Tuning a minibinder against glutamate racemase

The binder covered a broad surface of an alphaproteobacterial glutamate racemase, running from an exposed strand edge across a helix to a partly hydrophobic patch rimmed with charged side chains. All structures and outcomes here were computed, not measured, and real binding may differ.

Target sequence: MASAPIILVFDSGLGGLTVFREIAKARPDARYVYVADDAYFPYGSHSEAKLVGRVCALLGELIATHRPDLVVLACNTASTLVLPTLRSRFSVPFVGTVPAIKPACAHSQSKRVTVLGTHATVSREYTRALIREFANESEVVLVGSAHLAQFAEAELHGMPVADDLIAQEIAPCFIEDGARRTDTVVLACTHYPLLLQRLEGLARWPVNFIDPAAAIARRVIDLTGAPTGGEAPIPARAVFTSARRPSERLAAALARFGIGA

Starting binder, 76 residues: MADDRIVIRFKPGDPVFSDDYLASLSDEELELYLREFKRFKATLKSIGFDPQDDIIVKFDEFLRRFKAEIERRRRQ

The first mutant was Phe17Arg+Phe40Leu. In the binder, loop residue Phe17 had rested on target Ala129, and Phe40 in helix 2 on target Val98, Tyr126 and Leu130. The way I read the prediction, this was a loss for binding. The mutant could not be placed reliably, perhaps because two aromatic contacts went at once.

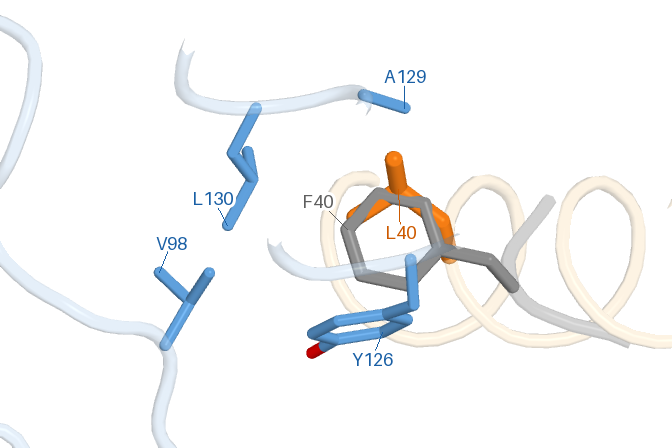
Phe40Leu, with the old side chain in gray, the new in orange, and target Val98, Tyr126, Ala129 and Leu130 in blue. Each close-up shows one of several predicted models, with close polar atoms joined by dashes; the text counts only contacts that most of the models share.

Ile8Leu changed a binder strand residue whose backbone hydrogen-bonded to that of target Leu142. The predicted binding outlook was neutral, so the starting design stayed. Leucine kept the bond and leaned on Leu142, suggesting that the backbone pairing tolerated either shape.

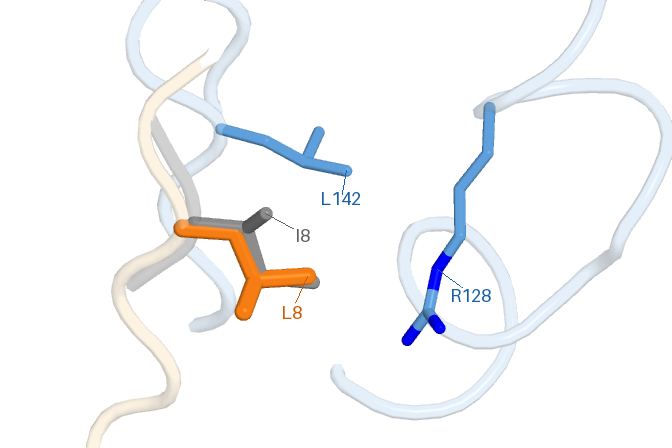
Ile8Leu beside target Arg128 and Leu142.

Thr43Val altered a helix 2 residue that had touched target Leu83. The calculation placed it above the starting design, and it was carried forward. Valine contacted target Ser79, Thr80, Gly96 and Val98 as well as Leu83. Swapping a hydroxyl for a methyl preserved the branched shape and probably made the side chain easier to bury.

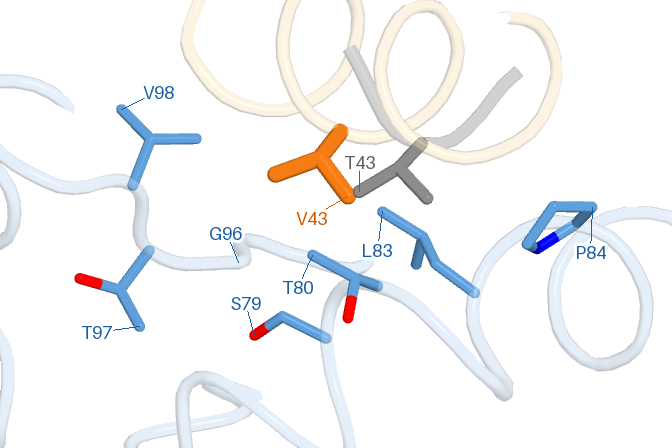
Thr43Val among target Ser79, Thr80, Leu83, Gly96 and Val98.

Val7Gln+Pro15Arg replaced a strand valine lying on target Pro172 and a loop proline grazing target Arg132. As a variant of the best design so far, it was a weaker predicted binder. Gln7 added a hydrogen bond to the target's Pro172 backbone and touched its Val141, while Arg15 stayed peripheral. Losses elsewhere, including the salt bridge from binder Arg35 to target Glu48, may have outweighed those gains.

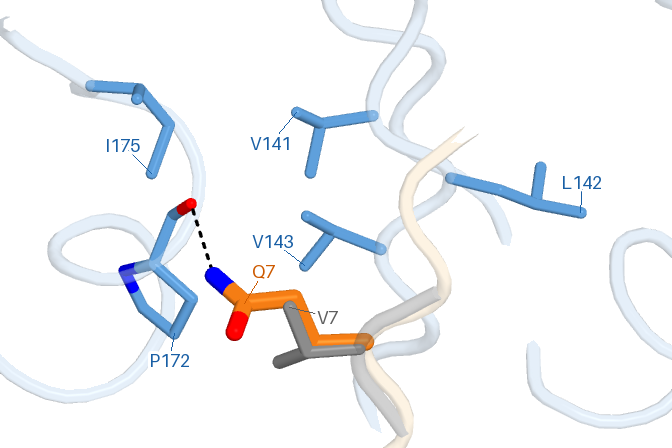
Val7Gln near target Val141, Pro172 and Ile175.

Lys11Leu+Phe59Leu removed a loop lysine paired with target Glu139 and a helix 3 ring seated on target Tyr126, Ala129 and Leu130. According to the prediction, it made the binder worse at holding the target. No dependable complex emerged, so either the lost charge or the lost ring could have been responsible.

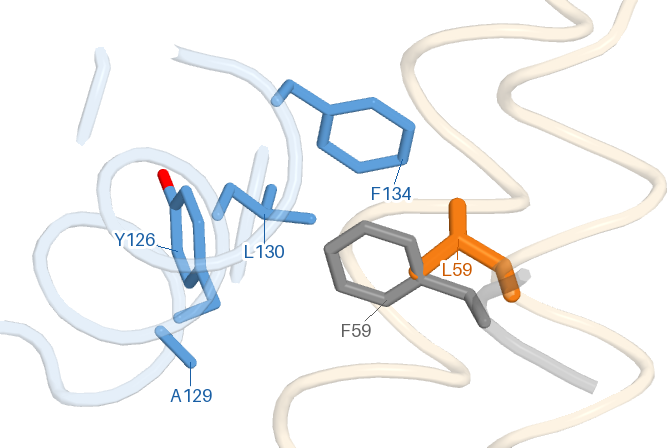
Phe59Leu with target Tyr126, Ala129, Leu130 and Phe134.

Next came Glu36Leu+Ile47Met+Asp54Glu. In helix 2, Glu36 had formed a salt bridge with target Arg124, and Ile47 had covered target Gly96 and Val98. Asp54 in helix 3 had paired with target Lys102. Compared with the best design so far, the mutant showed a large loss of predicted affinity. Its placement was uncertain, leaving no contacts to explain why.

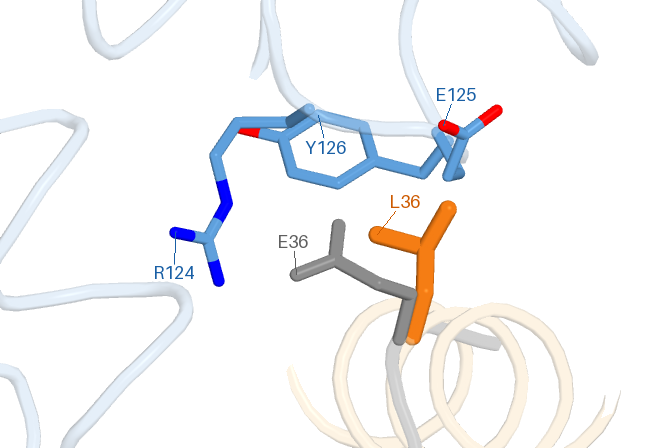
Glu36Leu laid onto the earlier design's pose, beside target Arg124, Glu125 and Tyr126.

Arg5Met+Val16Asp+Asp54Glu changed that same aspartate and two loop residues. Arg5 had hydrogen-bonded to the backbone of target Gln168, and Val16 had touched target Arg132. I read the computed result as a loss for binding. Met5 still packed but lacked the hydrogen bond, and Asp16 sat near the like-charged target Glu133, both plausible costs. Glu54 kept the bridge to target Lys102.

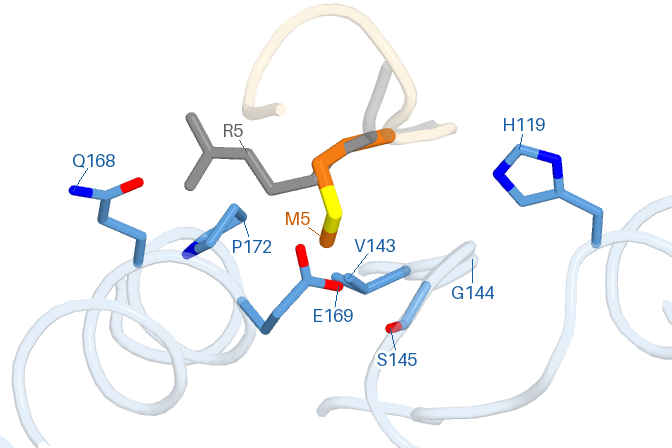
Arg5Met near target Ser145, Gln168, Glu169 and Pro172.

Arg9Gln+Phe37Ile+Lys58Ala spanned the interface. Arg9 had only brushed the target strand, Phe37 in helix 2 had lain on target Glu125, Tyr126 and Ala129, and Lys58 in helix 3 had bridged to target Glu133 and touched its Phe134. The predicted binding outlook was strongly negative. There was no trustworthy pose, though I suspected the lost ring or salt bridge more than the lightly engaged arginine.

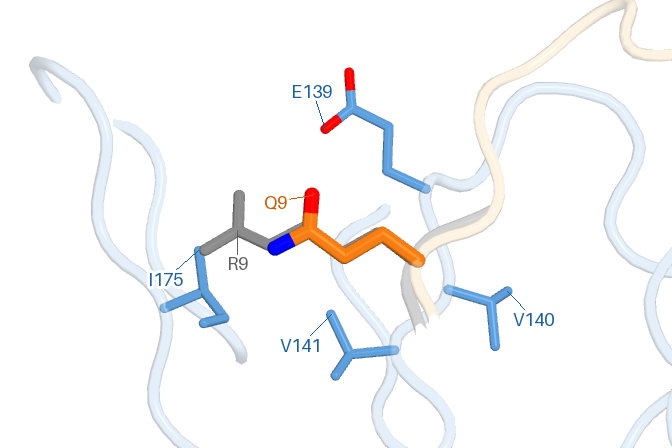
Arg9Gln opposite target Glu139, Val140, Val141 and Ile175.

Ile6Leu+Phe37Glu+Ile47Tyr changed a strand residue resting on target His119 and Val122, the ring against target Tyr126, and the isoleucine over target Val98. The calculation placed it far below the best design so far. No convincing arrangement was found. Putting an acid beside target Glu125 was a plausible cause, but that substitution was never tested alone.

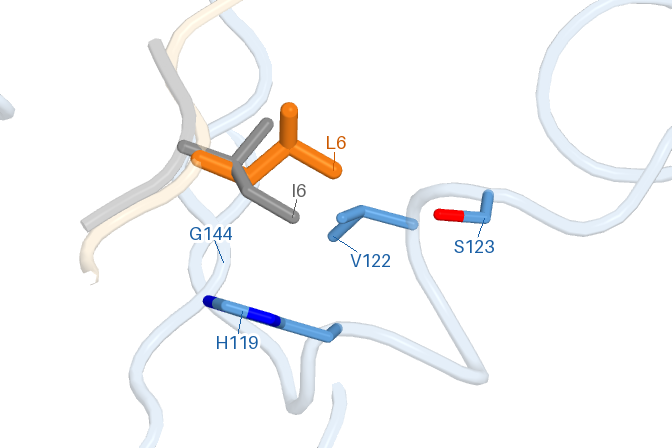
Ile6Leu with target His119, Val122, Ser123 and Gly144.

Lys58Arg+Phe59Val altered helix 3 neighbours, the first paired with target Glu133 and the second lying against target Tyr126, Ala129 and Leu130. This variant was a much weaker predicted binder, with no reliable placement. Since arginine preserved the charge, shrinking the ring seemed the likelier problem, consistent with the earlier mutant containing Phe59Leu.

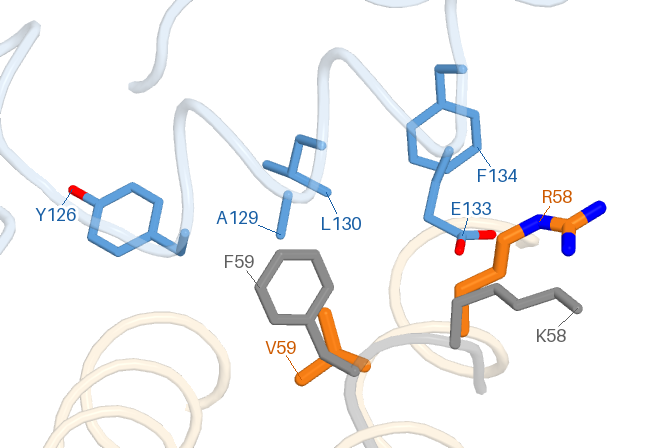
Lys58Arg+Phe59Val against target Tyr126, Ala129, Leu130, Glu133 and Phe134.

Phe17Tyr+Ala42Glu changed the loop ring on target Ala129 and a helix 2 alanine on target Pro84. According to the prediction, it made the binder far better at holding the target, and both substitutions were kept. Tyr17 hydrogen-bonded to target Glu125, and Glu42 formed a salt bridge with target Arg87. Each retained its old contact while adding a polar partner, so either or both could have helped.

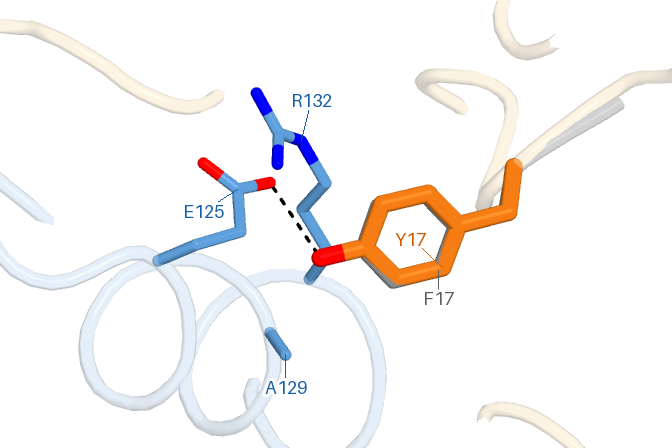
Phe17Tyr beside target Glu125, Ala129 and Arg132.

Tyr33Asp+Arg39Gln+Ile47Asn lay entirely in helix 2. Tyr33 had touched target Glu125, Arg39 had bridged to target Glu48, and Ile47 had rested on target Val98. Compared with the best design so far, it gained predicted affinity and became the new parent. Asn47 kept its contact and hydrogen-bonded to the backbone of target Gly96, which may have helped. Gln39 lay on target Thr80 and Pro84 without the salt bridge, and Asp33 remained against the acidic target Glu125, so their contacts offered no obvious explanation.

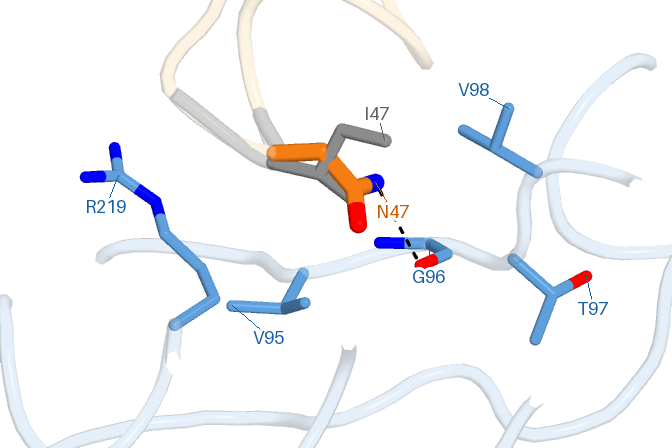
Ile47Asn near target Gly96, Val98 and Arg219.

In Lys11Arg+Glu36Leu+Gly48Leu, the original lysine had touched target Glu139, the glutamate had paired with target Arg124, and the loop glycine had skimmed target Arg219. As I saw the prediction, this was a large loss for binding. Arg11 made a salt bridge with target Glu139, Leu48 remained marginal, and Leu36 lay against target Arg124 and Tyr126. Covering that polar spot without offering a hydrogen bond may have been costly, as may losing the flexible glycine.

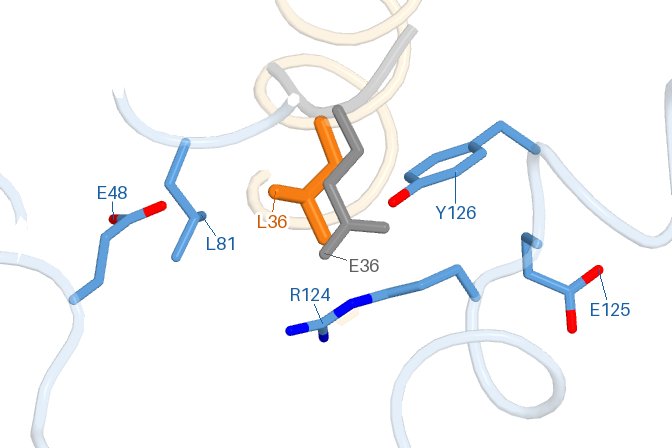
Glu36Leu among target Glu48, Leu81, Arg124, Glu125 and Tyr126.

Tyr17Phe+Glu36Met removed the hydroxyl bonded to target Glu125 and the acid paired with target Arg124. The modelled binding outlook was strongly negative. Phe17 touched target Glu125 without the hydrogen bond, and Met36 packed much as leucine had. Both sites apparently preferred a polar group, though their contributions could not be separated.

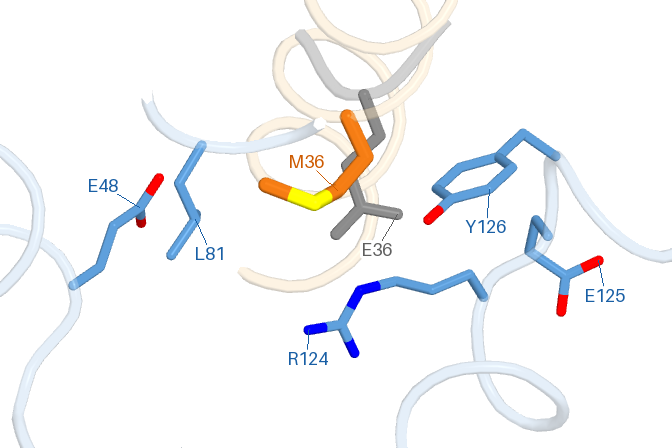
Glu36Met among target Glu48, Leu81, Arg124, Glu125 and Tyr126.

Val16Gly+Glu36Ser+Lys41Arg changed a loop valine grazing target Arg132 and Glu133, the glutamate that paired with target Arg124 but sat near target Glu48, and a helix 2 lysine with no consistent partner. The calculation placed it above the best design so far, and it was kept. Ser36 hydrogen-bonded to the backbone of target Glu125 and Tyr126, while Gly16 and Arg41 made no lasting contact. Binder Tyr17 also gained a hydrogen bond to target Arg132. Serine may have satisfied the polar site without charge repulsion, though a loop adjustment could also have contributed.

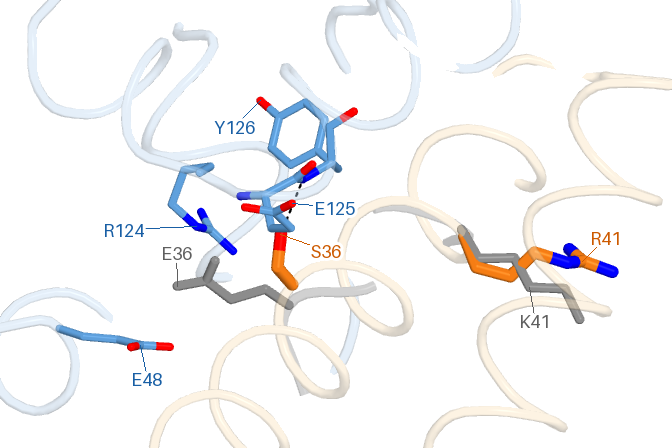
Glu36Ser+Lys41Arg with target Glu48, Arg124, Glu125 and Tyr126.

That mutant was the overall best, ranking far above the start with a confidently predicted interface. It carried Val16Gly+Phe17Tyr+Tyr33Asp+Glu36Ser+Arg39Gln+Lys41Arg+Ala42Glu+Thr43Val+Ile47Asn.

Final sequence: MADDRIVIRFKPGDPGYSDDYLASLSDEELELDLRSFKQFREVLKSNGFDPQDDIIVKFDEFLRRFKAEIERRRRQ

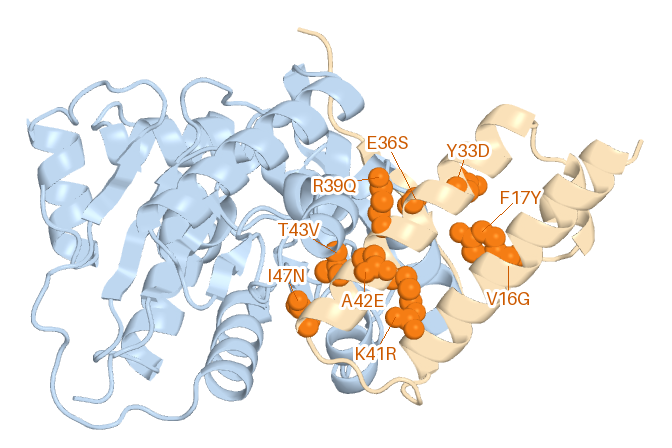
The whole final complex, with the target in pale blue, the binder in pale orange, and side chains that differ from the start as orange spheres.

The predictions favored a binder that kept Ile6, Ile8 and Phe10 paired along the target's strand edge, with Phe37, Phe40 and Phe59 gathered around target Tyr126, Ala129 and Leu130. They preferred valine to threonine at binder position 43, the only gain traced to a single substitution. Within combined changes, they favored tyrosine at binder position 17, an acid at 42 facing target Arg87, and small polar residues at 36 and 47 that could bond to the target backbone. Binder Asp54 and Lys58 retained their salt bridges to target Lys102 and Glu133. The changes to avoid were replacing any of the three clustered phenylalanines or putting leucine or methionine at binder position 36. Every such mutant was predicted to bind worse, although each also carried other substitutions.